Researcher: The target is the bacterial thiamine biosynthesis protein ThiS: MQVYINGETKIFPEDVLNLYQLLQLLELEPEQAGIAVALDRRVIHRQLWPTTEVFSGCQVEIVRAVQGG

The starting minibinder is: PSKKEKLTAEAEKIIDDYIAGRKAGLIDEKKAKKFMADMVRVIAQWPITLDEFRKMHKLAKKIEKGDSKKRDELLNLLRAN

Predicted starting complex, target first:
């Protein structure tokens, strides 16, 4: 599937992922504090990430409170 | 109390503790990073748009840097949603 992540196109072999799996594939730790995710311009609460599906054409914004490290 | 009231109270406590700590000269880099992480966690629990989130996040960052006058503006936005 083709997904837009922070304005960049990413292509994954899966046909569907949830937000939790997507974060892991992007080499982020979904349990790390200070990560917020929006799907199609709506903020998705962390507890919903494992049950929120991502399809081709979805727009994902990942915001991190802490830079560096 | 409602879920919204509980989250607003949590946000208010996080902000007021940080402002008090900054006034007392007790804020280091670790505490500033924790403040931003806590604010992101709490704000992201609201059913808000990305644009609303970015506005609130920017206000939290100003408070983190010492502009405590943004406290009421941020809390009013949280209460309005």
């Amino acid at each position: 599937m083709q997904v837009y992540i922070n304005g960049e196109t990413k292509i994954f072999p899966e046909d569907v992922l949830n937000l939790y799996q997507l974060l892991q594939l992007l080499e982020l730790e979904p349990e790390q504090a200070g990560i917020a995710v929006a799907l199609d311009r709506r903020v998705i609460h962390r507890q919903l990430w494992p049950t929120t599906e991502v399809f081709s054409g979805c727009q994902v914004e990942i915001v991190r409170a802490v830079q560096g490290g | 109390p409602s879920k919204k009231e509980k989250l607003t109270a949590e946000a208010e406590k996080i902000i007021d503790d940080y402002i008090a700590g900054r006034k007392a000269g007790l804020i280091d880099e670790k505490k500033a990073k924790k403040f931003m992480a806590d604010m992101v966690r709490v704000i992201a629990q609201w059913p808000i748009t990305l644009d609303e989130f970015r506005k609130m996040h920017k206000l939290a960052k100003k408070i983190e840097k010492g502009d405590s006058k943004k406290r009421d503006e941020l809390l009013n936005l949280l209460r309005a949603n």

Where do they meet?

Modeller: The binder's second and third helices and their connecting loop cover target strands and neighbouring loops. Binder Val40, Leu50 and Phe53 supply hydrophobic packing, while Asp51 and Arg54 form salt bridges with target Arg41 and Glu61. All structures and outcomes here are computed predictions, plausible but untested by experiment.

Researcher: Binder Val40, in helix 2, rests against target Gly34 and Ala65. Does tyrosine in its place strengthen binding?

Modeller: No, predicted binding gets weaker. The variant has no reliable pose, perhaps because the ring is too bulky so near the target's backbone. The start remains our reference, the best design so far.

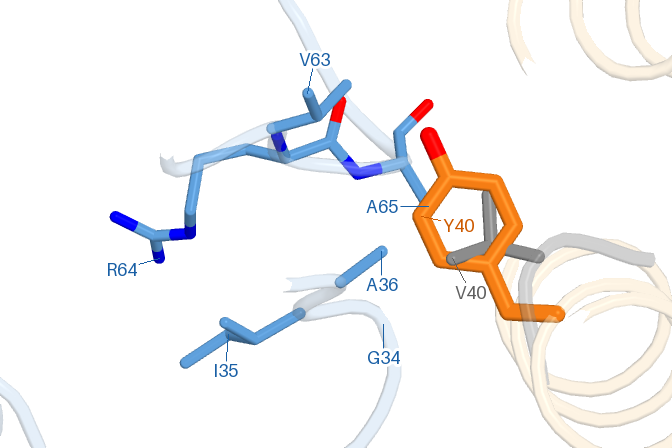
Tyrosine in place of Val40 near target Gly34 and Ala65, with the old side chain gray, the new one orange and target residues blue. Each close-up shows one of several predicted models, with close polar atoms joined by dashes; the text counts only contacts that most of the models share.

Researcher: Rate phenylalanine in place of Trp46, a binder loop residue with no consistent target contact: helps, hurts, or neutral?

Modeller: It helps in the prediction, and this variant becomes the reference. Phenylalanine makes no lasting contact either, so the contacts don't explain the gain.

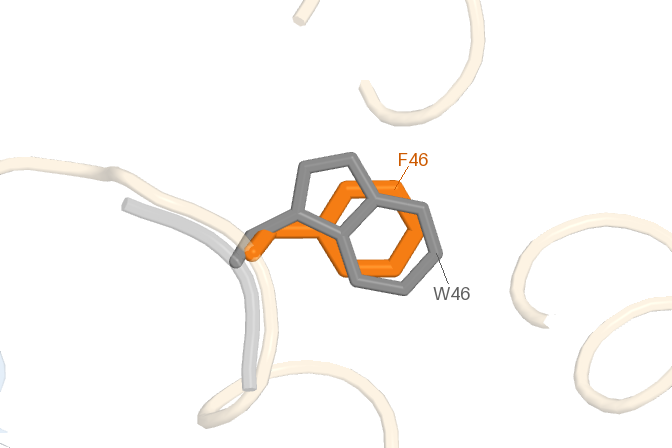
Phenylalanine in place of Trp46, with no target residue near enough to draw.

Researcher: Does glycine in place of binder Val40, against target Gly34 and Ala65, hurt binding?

Modeller: Yes, it hurts predicted binding badly, leaving the pose uncertain. Glycine probably both removes the packing and loosens the helix.

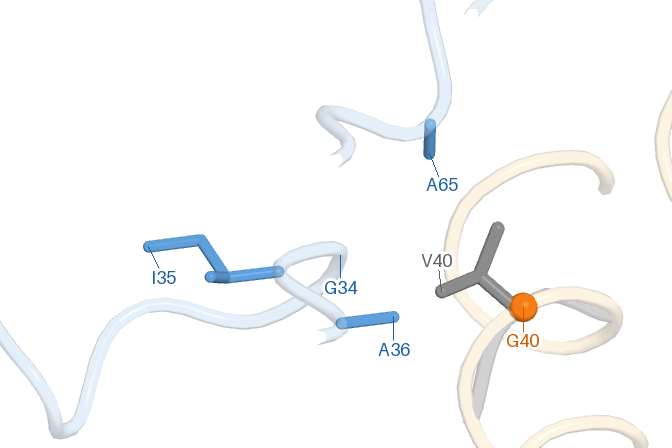
Glycine in place of Val40, overlaid on the reference pose near target Gly34 and Ala65.

Researcher: Binder Leu50, in helix 3, nestles among target Ala38, Arg41 and Glu61, sharing a backbone hydrogen bond with that arginine. With aspartate there, does the variant bind less or more avidly than the reference?

Modeller: Far less avidly, as modelled, with no dependable pose. A short, charged side chain likely cannot replace leucine's packing, and target Glu61 may repel it.

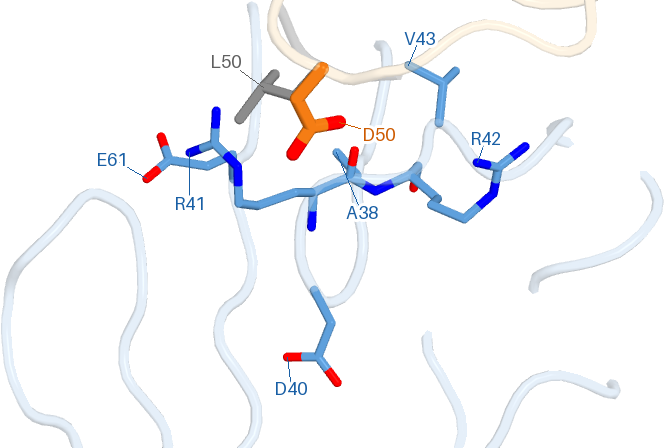
Aspartate in place of Leu50, overlaid on the reference pose near target Ala38, Arg41 and Glu61.

Researcher: Is alanine in place of that same Leu50 bad news?

Modeller: Yes, predicted binding suffers greatly, and no clear pose emerges. Alanine is uncharged and suits helices, which points to lost nonpolar bulk as the cause.

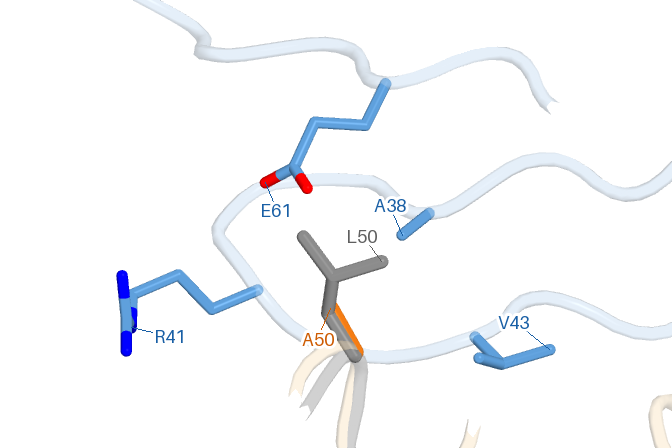
Alanine in place of Leu50, with target Ala38, Arg41, Val43 and Glu61.

Researcher: Binder His57, in helix 3, grazes target Val63, Arg64 and Ala65. What happens with glutamate there?

Modeller: Computed binding gets weaker. Glutamate brushes only Val63, and binder Met36 loses its contact with target Ala65. A carboxylate may be poorly suited to this largely nonpolar patch.

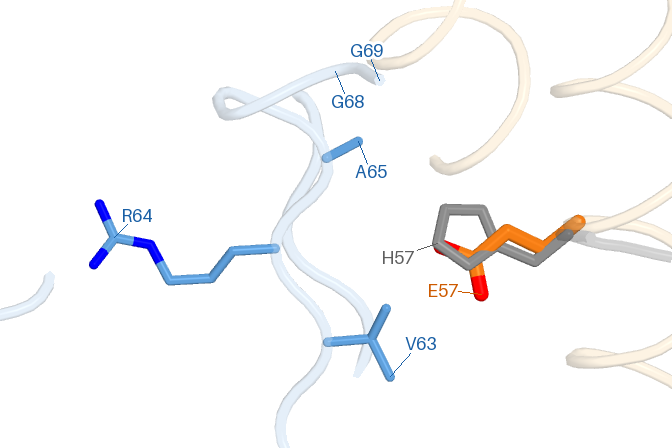
Glutamate in place of His57, with target Val63, Arg64 and Ala65.

Researcher: Binder Lys33, in helix 2, leans on target Val66. Does glutamate in its place strengthen binding?

Modeller: No, predicted binding stays about the same, so the reference keeps lysine. The Val66 contact disappears, suggesting it contributes little.

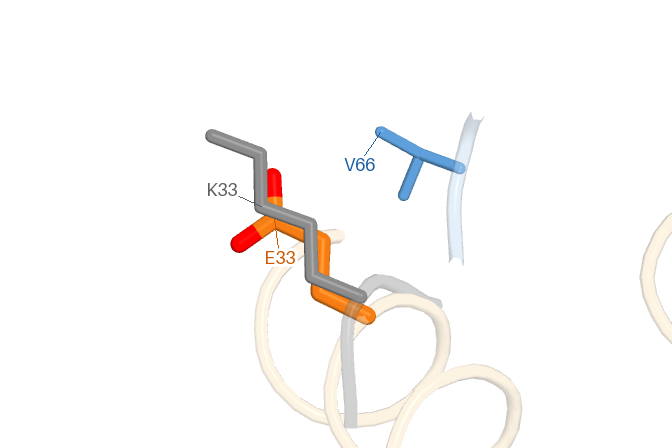
Glutamate in place of Lys33, with target Val66.

Researcher: How would you rate valine in place of Pro47, a binder loop residue without a stable target contact?

Modeller: It hurts predicted binding. Valine lightly touches target Val43 and His45, but proline's rigidity may matter more, since neighbouring binder Ile48 forms a backbone hydrogen bond with Val43.

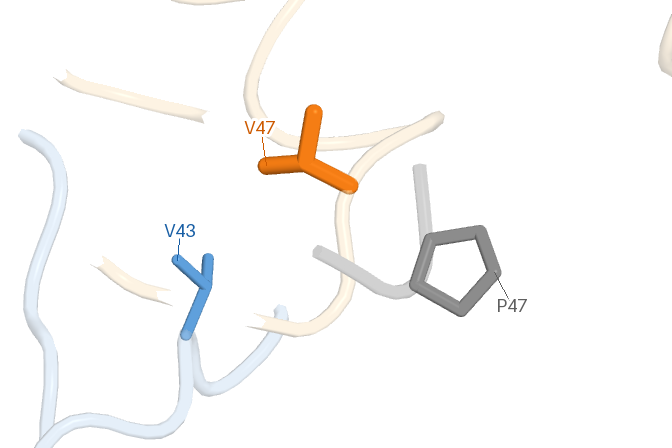
Valine in place of Pro47, with target Val43.

Researcher: Binder Gln45, in helix 2, lies against target His45. Does substituting glutamate hurt?

Modeller: No, modelled binding is essentially unchanged, and the reference stands. Glutamate keeps the packing and adds a hydrogen bond to His45, while binder Met36 loses target Ala65. An extra hydrogen bond need not bring a net gain.

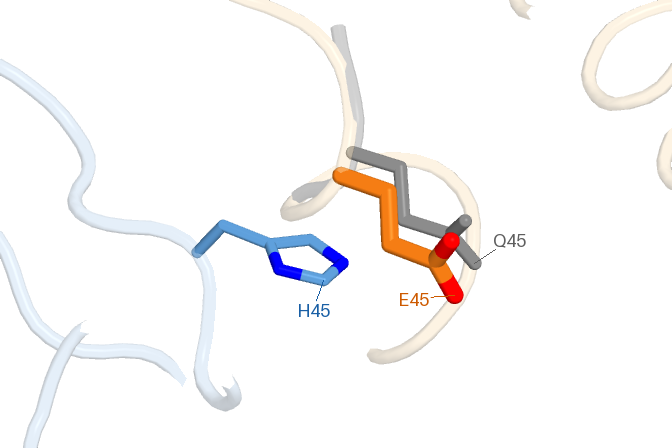
Glutamate in place of Gln45, with target His45.

Researcher: Binder Phe53, in helix 3, covers target Ala36, Val43 and Val63. Does a tyrosine variant bind less or more avidly?

Modeller: Less avidly, by prediction. The ring meets the same residues, though binder Met36 again loses target Ala65. The added hydroxyl is probably costly to bury among nonpolar side chains.

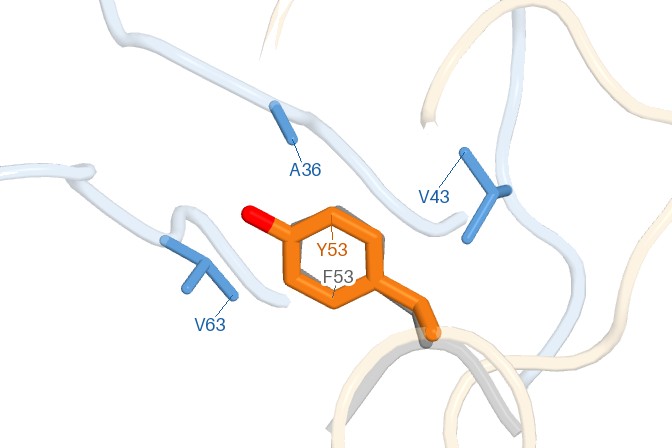
Tyrosine in place of Phe53, with target Ala36, Val43 and Val63.

Researcher: Is glutamine in place of binder Leu50, amid target Ala38, Arg41 and Glu61, bad news?

Modeller: Yes, expected binding drops sharply, without a trustworthy pose. Glutamine is roughly leucine's size, so bulk apparently isn't enough when the side chain is polar.

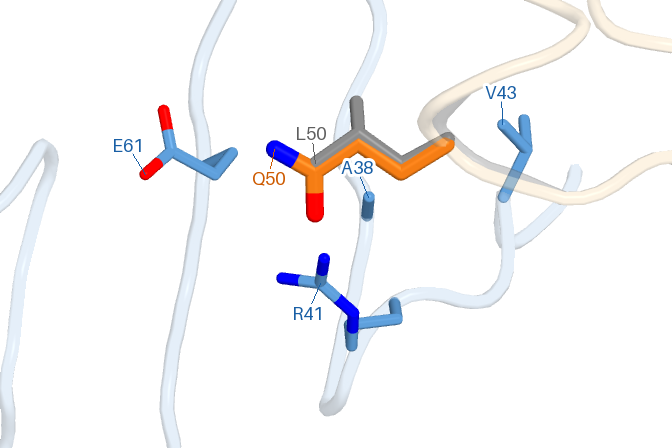
Glutamine in place of Leu50, with target Ala38, Arg41, Val43 and Glu61.

Researcher: Binder Met36, in helix 2, packs against target Ala65. What happens if we go with alanine?

Modeller: Predicted binding improves, and the substitution joins Phe46 in the reference. The alanine only skims Ala65, while binder Ala37 regains a contact with target Ala33 seen in the starting design. A smaller side chain may let the helix settle better.

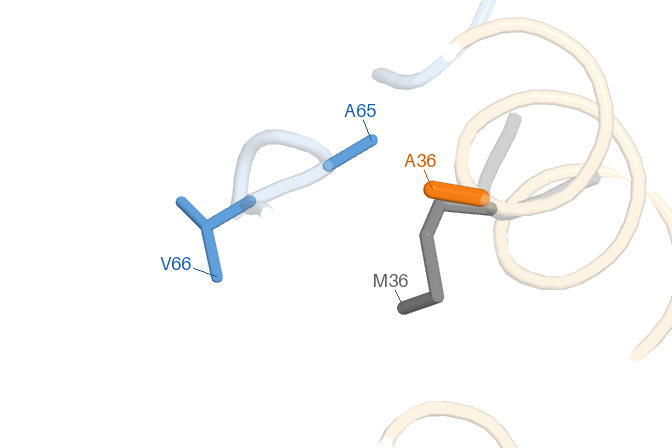
Alanine in place of Met36, with target Ala65 and Val66.

Researcher: Binder Glu29, in helix 2, has no regular partner on the target. Does leucine there strengthen binding?

Modeller: No, computed binding stays about the same, so glutamate remains. Leucine finds no partner either, probably being too peripheral.

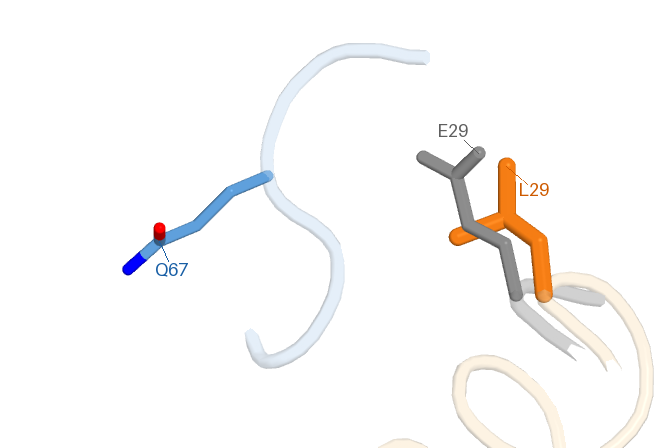
Leucine in place of Glu29, with target Gln67.

Researcher: Rate two binder substitutions together: methionine back in place of Ala36, which skims target Ala65, and lysine in place of Leu50, which contacts target Ala38, Arg41 and Glu61.

Modeller: The pair hurts predicted binding severely and gives no convincing pose. Given the other Leu50 variants, lysine is the likelier main cause, though it isn't isolated here and methionine also undoes a favorable substitution.

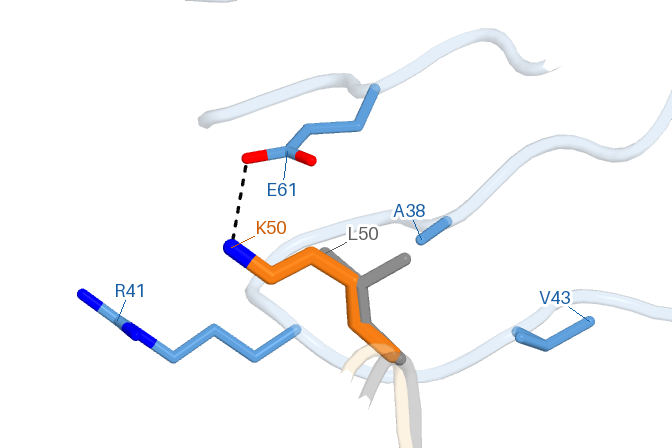
Lysine in place of Leu50, with target Ala38, Arg41, Val43 and Glu61.

Researcher: In binder helix 2, Ala32 has no persistent contact, while Val40 now meets target Gly34, Ala36 and Ala65. Does serine in place of Ala32, with asparagine in place of Val40, hurt?

Modeller: Yes, modelled binding is far weaker, and the pose is unresolved. A polar amide plausibly disrupts valine's snug fit, but the serine could contribute too.

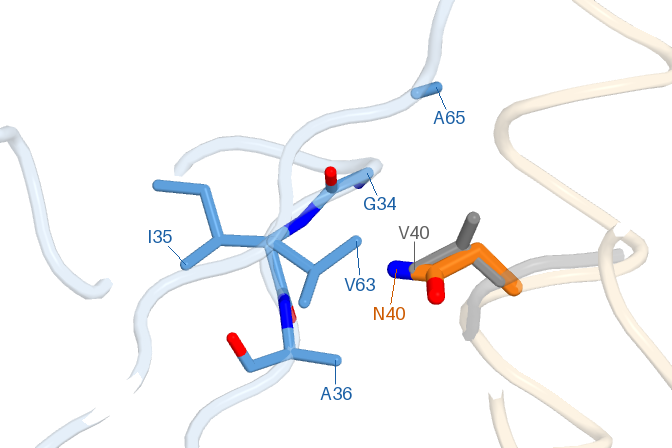
Asparagine in place of Val40, overlaid on the reference pose near target Gly34, Ala36 and Ala65.

Researcher: Binder Glu64, in helix 3, makes no sustained contact. With serine there, is binding less or more avid?

Modeller: About equally avid in the prediction, so the reference is unchanged. Serine hydrogen-bonds to the backbone of target Gly68. Binder Lys33 gains a backbone hydrogen bond with target Gln67, and binder Ala36 and Thr49 pack against target Gln67 and Arg42, respectively. Most of these contacts involve the target's tail, whose likely flexibility may limit their value.

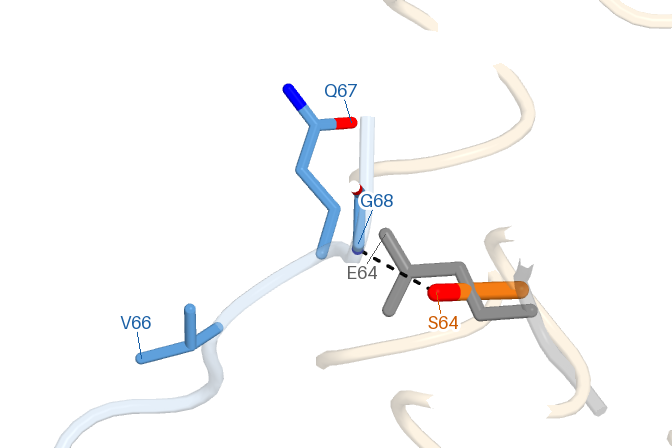
Serine in place of Glu64, with target Val66, Gln67 and Gly68.

Researcher: Is threonine in place of binder Glu29, still without a target partner, bad news?

Modeller: No, it's predicted to be neutral, and isn't carried forward. Like leucine, threonine makes no stable contact, so this position seems tolerant.

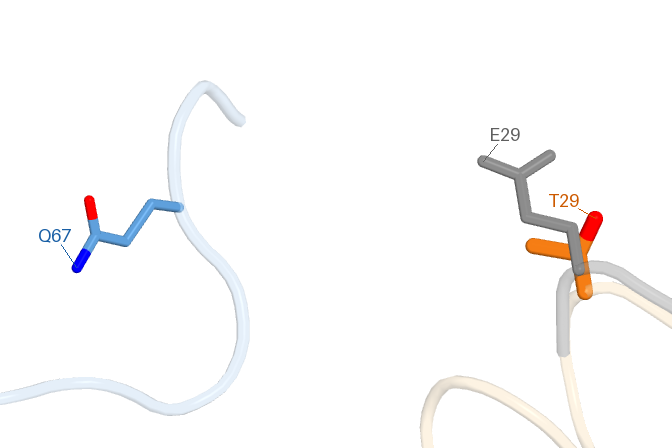
Threonine in place of Glu29, with target Gln67.

Researcher: In helix 2, the binder's own Arg41 lacks a consistent contact, and Gln45 lies against target His45. What happens with aspartate in place of Arg41 and asparagine in place of Gln45?

Modeller: Predicted binding improves greatly, making this the reference. Asp41 packs against target Ala33, hydrogen-bonds to the backbone of target Gly34 and forms a salt bridge with target Arg46, which the old arginine may have repelled. Asn45 only brushes target His45. The contacts suggest a role for aspartate, but neither substitution appears alone, so the gain belongs to the pair.

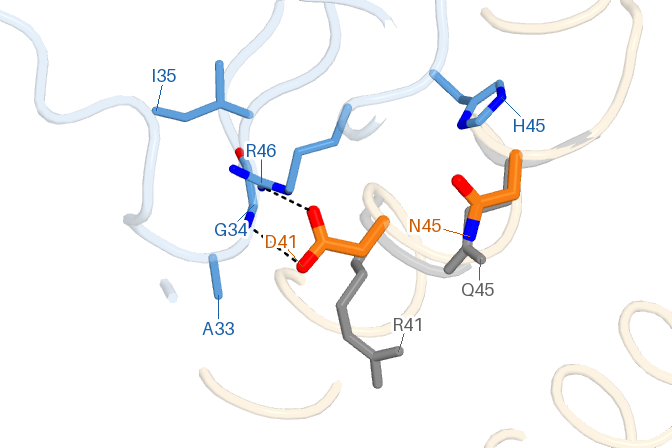
Aspartate in place of Arg41 and asparagine in place of Gln45, with target Ala33, Gly34, His45 and Arg46.

Researcher: Which design is best overall?

Modeller: That one, carrying Ala36, Asp41, Asn45 and Phe46. It is predicted to bind far better than the start, with a confidently modelled interface: PSKKEKLTAEAEKIIDDYIAGRKAGLIDEKKAKKFAADMVDVIANFPITLDEFRKMHKLAKKIEKGDSKKRDELLNLLRAN

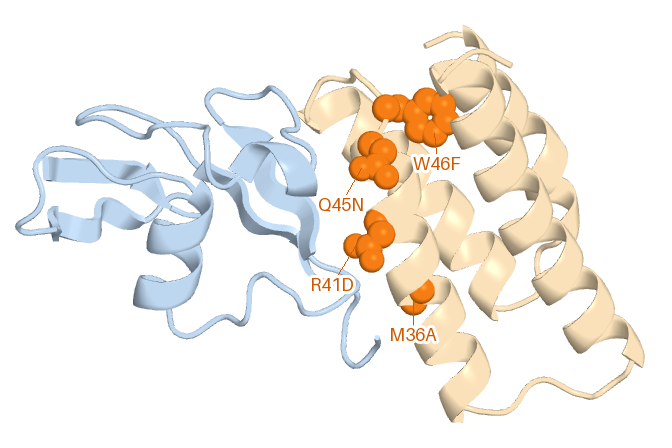
The whole final complex, with the target pale blue, the binder pale orange and side chains that differ from the start as orange spheres.

Researcher: What does this target want from a binder?

Modeller: The predictions favor a closely fitted hydrophobic core: a compact valine at binder position 40 against target Gly34, Ile35, Ala36 and Ala65; leucine at 50 beside target Ala38; and phenylalanine at 53 over target Ala36, Val43 and Val63. Binder Ile48 and Leu50 add backbone hydrogen bonds to target Val43 and Arg41.

Around that core they favor complementary charges, with binder Asp41, Asp51 and Arg54 facing target Arg46, Arg41 and Glu61, respectively, and Asn45 accompanying Asp41. In the binder they also prefer alanine to methionine at 36 and phenylalanine to tryptophan at 46.

They argue against small, polar or charged replacements for binder Leu50, glycine or tyrosine at 40, a hydroxyl on Phe53, glutamate at 57 and valine for Pro47. Extra contacts with the target's tail bring little predicted benefit.